A nanobody against a bacterial plasmid stabilization protein

The target is a bacterial plasmid stabilization system protein, or possibly one domain of it. The site combines two helices, the adjoining loops and an exposed strand edge.

Target sequence: MPEAVEDTGRLINFLQEKNPEAAVRAAQALQKGTNTLSTFPELGHSMNDGTERREFFIPFGAGSYVLRYIISEQTLVIVRVWHSRENRK

Starting nanobody: QVQLQESGGGLVQAGGSLRLSCAASGSTSDIIFRGWYRQAPGKQRELVAHSDNDEFIAYADSVKGRFTISRDNAKNTVYLQMNSLKPEDTAVYYCNALQRIGPFVYKFYWGQGTQVTVSS

Numbering is sequential along each chain, not by an antibody scheme. All structures and effects here are computed by a prediction model, not measured.

At the start, nanobody residues 104, 106 and 108, in the CDR3 loop, make backbone hydrogen bonds to target Ile78, Leu76 and Gln74, respectively. Each step swaps nanobody residues in the best design so far, the incumbent, which changes only where stated.

1. Val105Ile enlarges a CDR3 side chain resting on target Val77. By the model's reckoning, the variant is about as good a binder as the incumbent. Isoleucine keeps the same hydrophobic contact, and its extra carbon apparently finds nothing new.

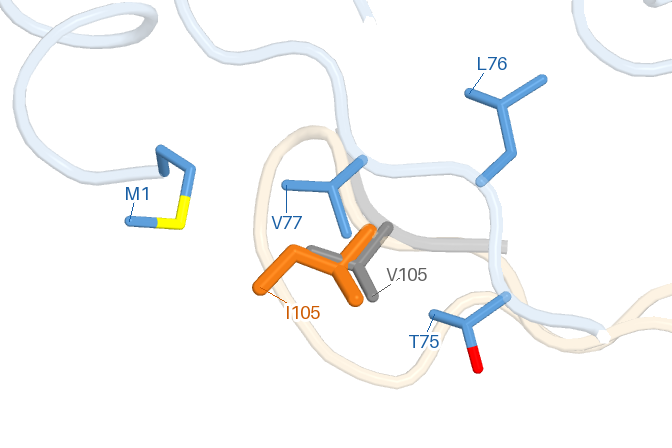
Val105Ile near target Leu76 and Val77, with the old side chain gray, the new one orange and target residues blue. Each close-up shows one of several predicted models, with close polar atoms joined by dashes; a bond that most other predictions lack is treated as absent in the text.

2. Tyr106Phe/Phe108Leu alters two CDR3 rings, the first lying against target Thr34, Ser38 and Leu76, the second against target Pro41, Gln74 and Leu76. Predicted binding drops. The model cannot place the variant reliably, so the lost hydroxyl at 106 and the lost ring at 108 both remain suspects.

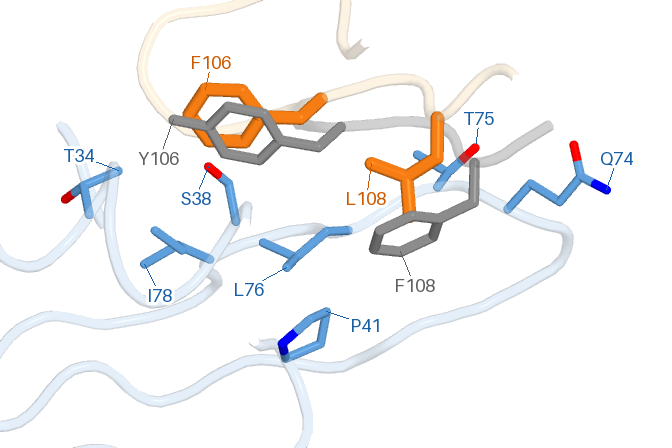
Tyr106Phe/Phe108Leu with target Thr34, Ser38, Pro41, Gln74 and Leu76.

3. Phe104Val/Tyr106Ile replaces that same tyrosine and a phenylalanine nestled among target Ala4, Val5, Thr34 and Ile78. The change seems to hurt predicted binding badly. No dependable pose emerges. Valine may be too short to fill the hollow around 104, though neither swap is tested alone.

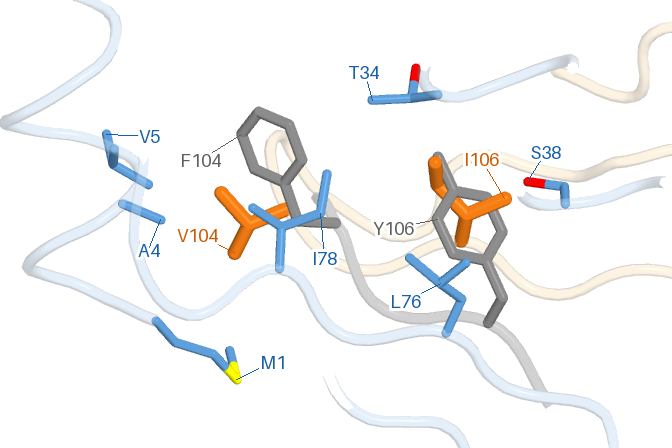
Phe104Val/Tyr106Ile with target Ala4, Val5, Thr34, Ser38 and Ile78.

4. Phe108His changes only the ring against target Pro41, Gln74 and Leu76. The model rates this variant a weaker binder than the incumbent. Its docking is uncertain, but the smaller, more polar ring plausibly gives up hydrophobic packing without adding a compensating bond.

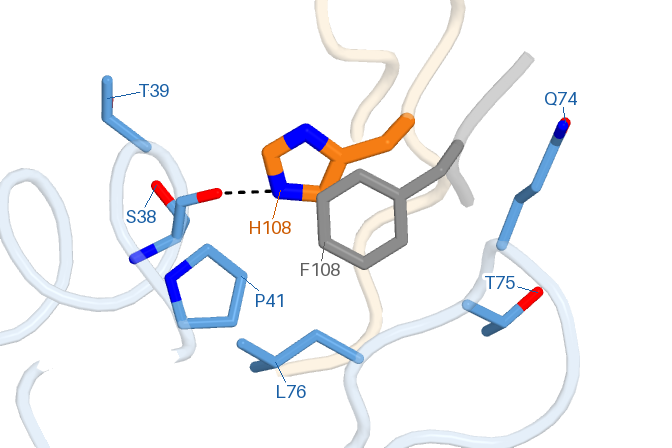
Phe108His with target Pro41, Gln74 and Leu76.

5. Phe104Tyr/Lys107Arg swaps the ring among target Ala4, Val5, Thr34 and Ile78, and a CDR3 lysine that grazes target Gln74 and Thr75. Predicted binding rises, and this becomes the incumbent. Tyr104 keeps the packing and adds a hydrogen bond to target Thr8, while Arg107 stays peripheral. The hydroxyl is the likelier cause, although the swaps come together.

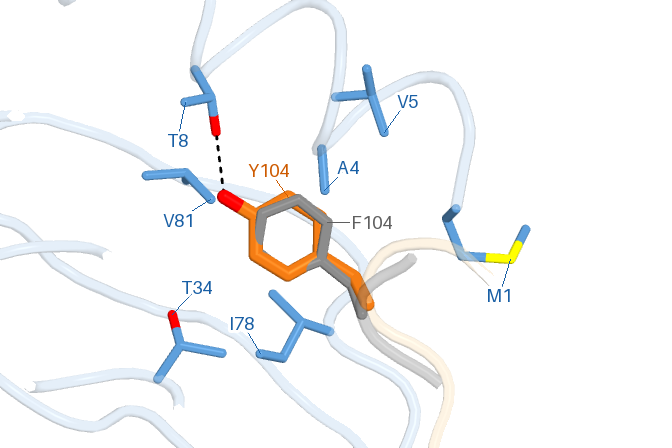
Phe104Tyr with target Ala4, Val5, Thr8, Thr34 and Ile78.

6. Arg34Met/Tyr104Phe removes a CDR1 arginine bonded to the backbone of target Thr39, along with the hydroxyl that reaches target Thr8. The change appears to damage modelled binding severely. No reliable pose remains. Since the starting design docks with Phe104, losing the arginine's hydrogen bond probably contributes.

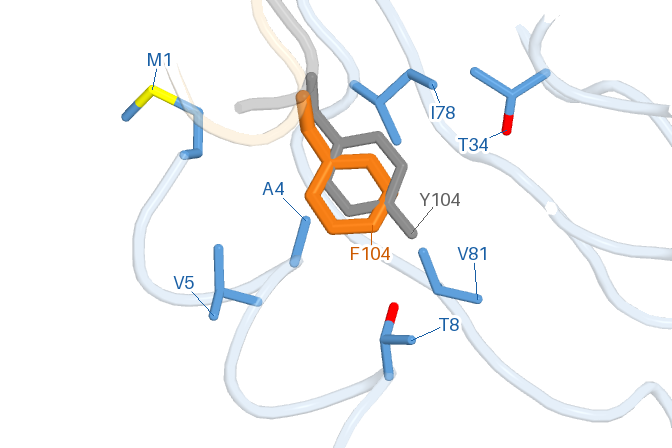
Tyr104Phe with target Ala4, Val5, Thr8 and Ile78.

7. Tyr106Asn puts a small amide in place of the ring covering target Thr34, Ser38 and Leu76. By the model's reckoning, the variant is a stronger binder, and it takes over as incumbent. Asn106 hydrogen-bonds to target Ser38 and keeps the backbone pairing. Nearby contacts shift: nanobody Tyr37 meets target Thr39 and Phe40, while nanobody His50 leaves that phenylalanine. A compact polar group seems to suit the serine and may let the nanobody settle differently.

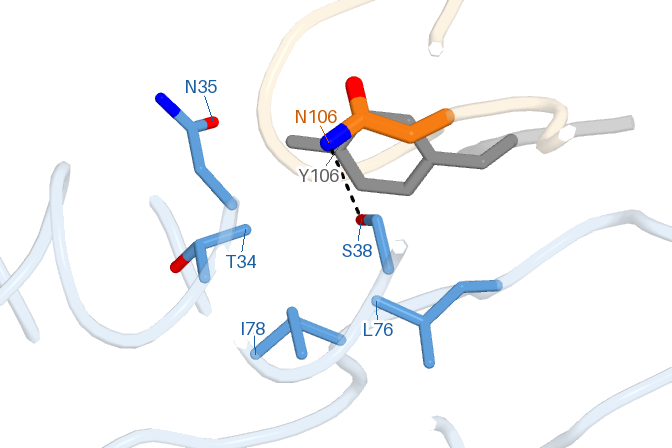
Tyr106Asn with target Thr34, Ser38 and Leu76.

8. Arg34Asp/Tyr104Met replaces the arginine, now contacting target Asn35 and Thr39, and the tyrosine, now against target Ala4, Val5, Thr8, Ile78 and Val81. Computed binding drops steeply. Asp34 touches target Thr39 without a hydrogen bond, and Met104 packs against only target Ala4 and Ile78. Two lost side-chain hydrogen bonds and a poorly filled hollow could explain the fall.

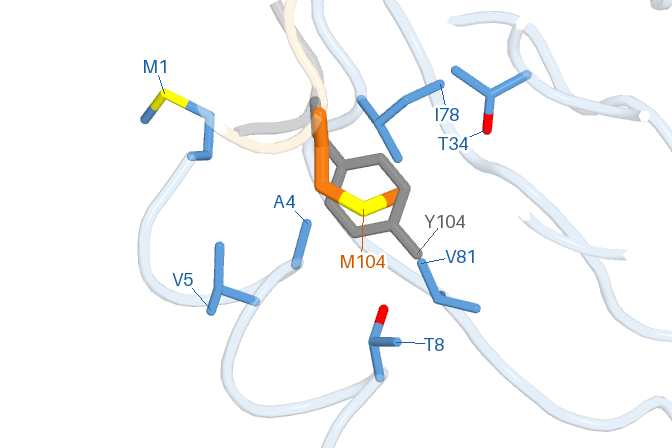
Tyr104Met with target Ala4, Val5, Thr8, Ile78 and Val81.

9. Arg34Ser/Phe108His changes the same arginine and a ring now spread over target Ser38, Pro41, Ile71 and Gln74 through Leu76. The change seems to hurt in the prediction. Ser34 makes no lasting contact, while His108 keeps its backbone pairing but packs against only target Thr39. Nanobody Tyr37 and Asn96 both lose that threonine. The reduced packing at 108 fits step 4, though both swaps may cost something.

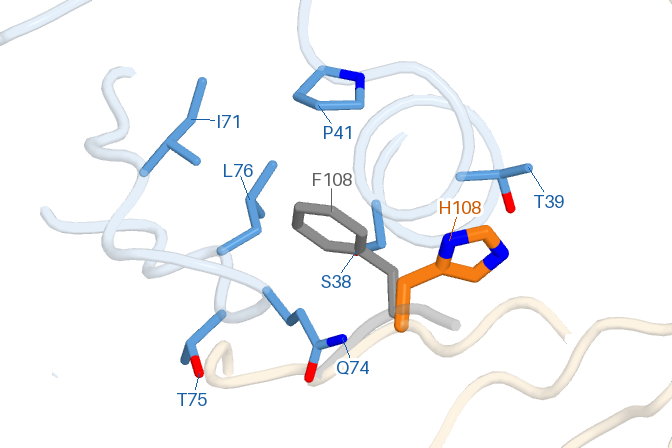
Phe108His with target Thr39, Pro41, Ile71, Gln74 and Leu76.

10. Val105Ile revisits the contact with target Val77, now in a nanobody carrying Tyr104 and Asn106. The model finds it about as good a binder as the incumbent. Isoleucine again touches the same neighbour, suggesting that either branched side chain is sufficient.

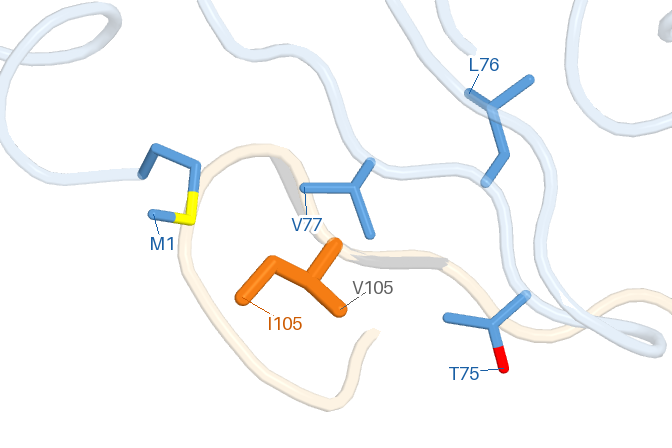
Val105Ile with target Thr75, Leu76 and Val77.

11. Asp52Arg/Leu98Phe/Arg107Leu alters a CDR2 aspartate brushing target Asn35, a CDR3 leucine against target Asn35 and Ser38, and the arginine on target Thr75. Predicted binding falls sharply. With no trustworthy pose, the cause is unresolved. A bulky ring at 98 might crowd the helix, but the two charge changes could matter too.

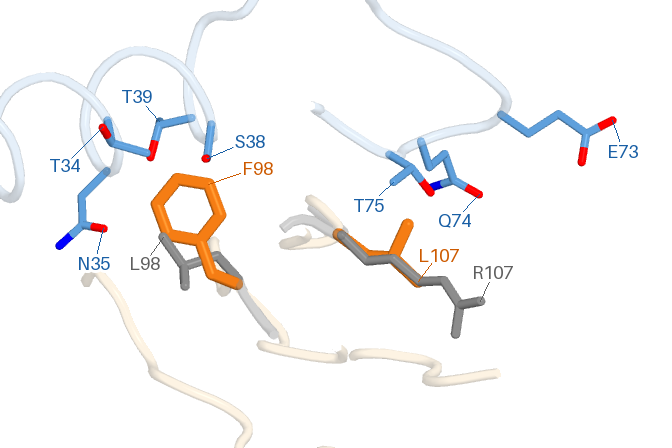
Arg107Leu/Leu98Phe laid onto the earlier design's pose, with target Asn35, Ser38 and Thr75.

12. Leu98Ile/Phe108Arg reshapes the leucine on target Asn35 and Ser38 and replaces the ring lying across target Pro41, Leu76 and their neighbours. The change seems to help modelled binding, giving a new incumbent. Ile98 contacts target Ser38 and Thr39, and Arg108 hydrogen-bonds to the backbone of both. Nanobody Leu47 replaces Tyr37 against target Phe40. Carbonyls left exposed at a helix end are good partners for arginine, which may outweigh the lost ring, though Ile98 could share the credit.

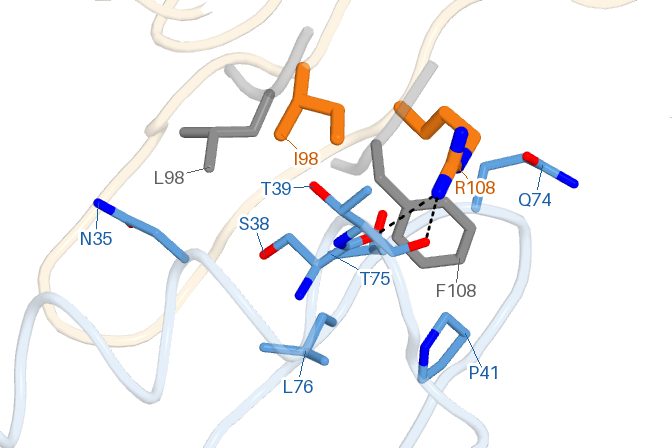
Phe108Arg/Leu98Ile with target Asn35, Ser38, Thr39, Pro41 and Gln74.

13. Phe33Val/Asn106Tyr/Arg108Asn changes a CDR1 ring on target Asn35, the amide bonded to target Ser38, and the arginine at the helix end. By the model's reckoning, this is a weaker binder than the incumbent. Val33 scarcely reaches its partner, Tyr106 packs against target Thr34 without the serine bond, and Asn108 keeps the bond to target Thr39 but not Ser38. Nanobody Trp110 also loses its bond to target Gln74. The thinner polar network is a likely cause, consistent with step 7.

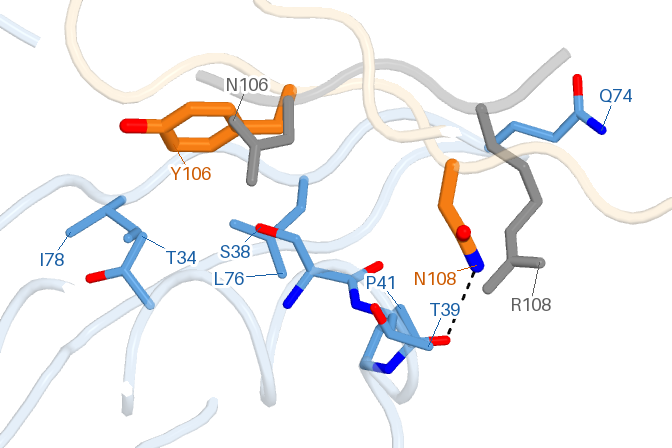
Asn106Tyr/Arg108Asn with target Thr34, Ser38, Thr39 and Gln74.

14. Phe33His/Tyr104Glu/Asn106Ser replaces the ring on target Asn35, the tyrosine in the hollow and the amide on target Ser38. Expected binding drops a long way. The variant has no credible pose. Burying a negative charge among target Ala4, Val5 and Ile78 would be costly, but the other swaps cannot be cleared.

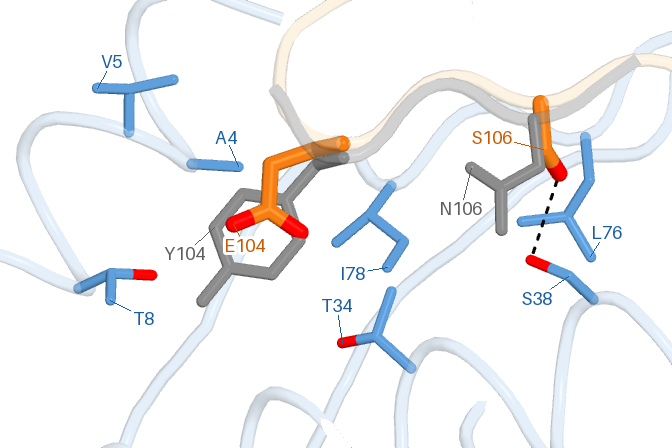
Tyr104Glu/Asn106Ser with target Ala4, Val5, Thr8, Ser38 and Ile78.

15. Phe33Gln/Asn53Glu/Val105Ile alters the ring on target Asn35, a CDR2 asparagine with no stable contact, and the valine on target Val77. The change seems to help predicted binding, and the variant becomes the incumbent. Gln33 touches and hydrogen-bonds to target Thr39, Glu53 only skims target Asn35, and Ile105 keeps its usual partner. Since Val105Ile alone has twice been neutral, the glutamine is the most plausible contributor, though it is not isolated.

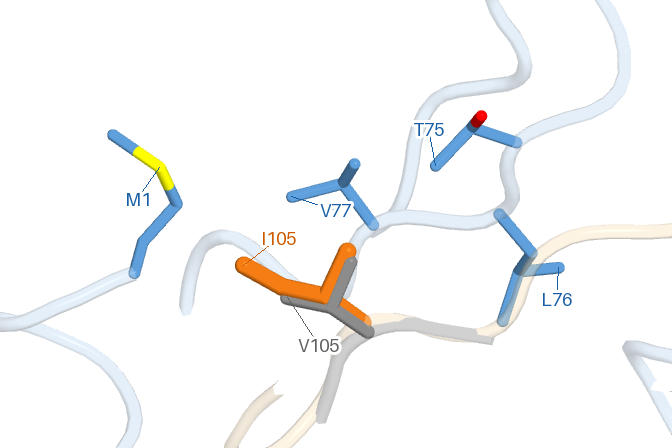
Val105Ile beside target Leu76 and Val77.

16. Ile32Asp/Ile98Tyr/Tyr104Leu replaces a CDR1 isoleucine on target Asn35, the isoleucine on target Ser38, and the tyrosine that fills the hollow and bonds to target Thr8. The model judges this a far weaker binder than the incumbent. It cannot be placed with confidence. Leucine lacks tyrosine's reach and hydroxyl, but the new charge at 32 or the bulk at 98 could also be responsible.

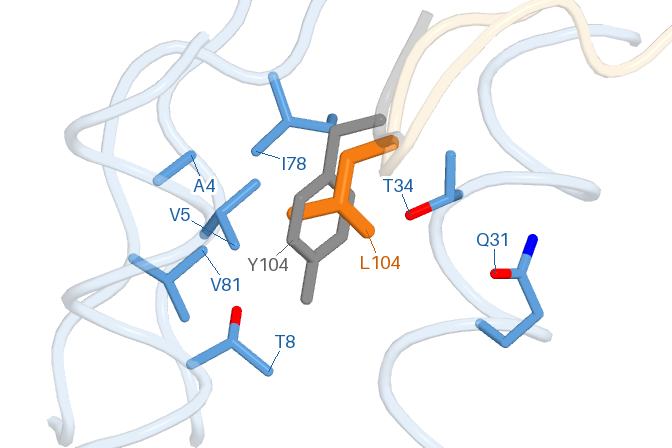
Tyr104Leu with target Ala4, Val5, Thr8, Ile78 and Val81.

The best design comes from step 15 and carries Phe33Gln/Asn53Glu/Leu98Ile/Phe104Tyr/Val105Ile/Tyr106Asn/Lys107Arg/Phe108Arg. It is predicted to bind far better than the starting nanobody, with a confidently modelled interface.

Final nanobody: QVQLQESGGGLVQAGGSLRLSCAASGSTSDIIQRGWYRQAPGKQRELVAHSDEDEFIAYADSVKGRFTISRDNAKNTVYLQMNSLKPEDTAVYYCNAIQRIGPYINRRYWGQGTQVTVSS

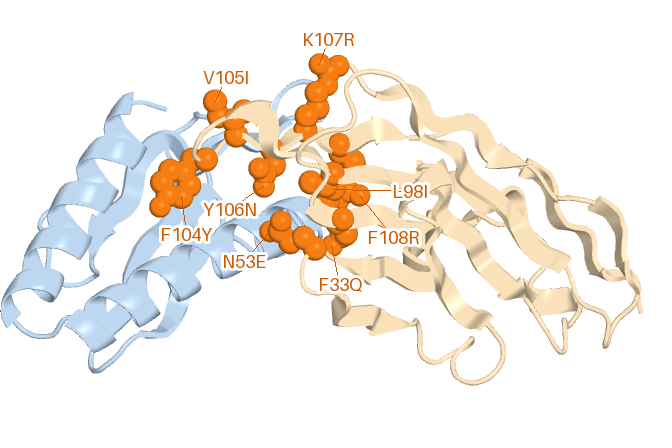
The final complex, with the target pale blue, the nanobody pale orange and side chains that differ from the start as orange spheres.

The predictions favor a CDR3 that pairs its backbone with target Gln74, Leu76 and Ile78. At nanobody position 104 they favor tyrosine, whose ring fills the hydrophobic hollow and whose hydroxyl reaches target Thr8. Valine or isoleucine serves at 105, over target Val77. Around target Ser38 and Thr39, they favor well-placed hydrogen-bonding side chains from the nanobody: asparagine at 106, arginine at 108 and glutamine at 33, with a compact aliphatic residue at 98. Of these, only the asparagine's benefit is shown by a single swap.

The predictions disfavor histidine at nanobody position 108. Variants with a nonaromatic residue at 104, a ring at 98 or a replacement for nanobody Arg34 also all fare worse, although each carries other swaps, and that arginine is not among the final design's contacts.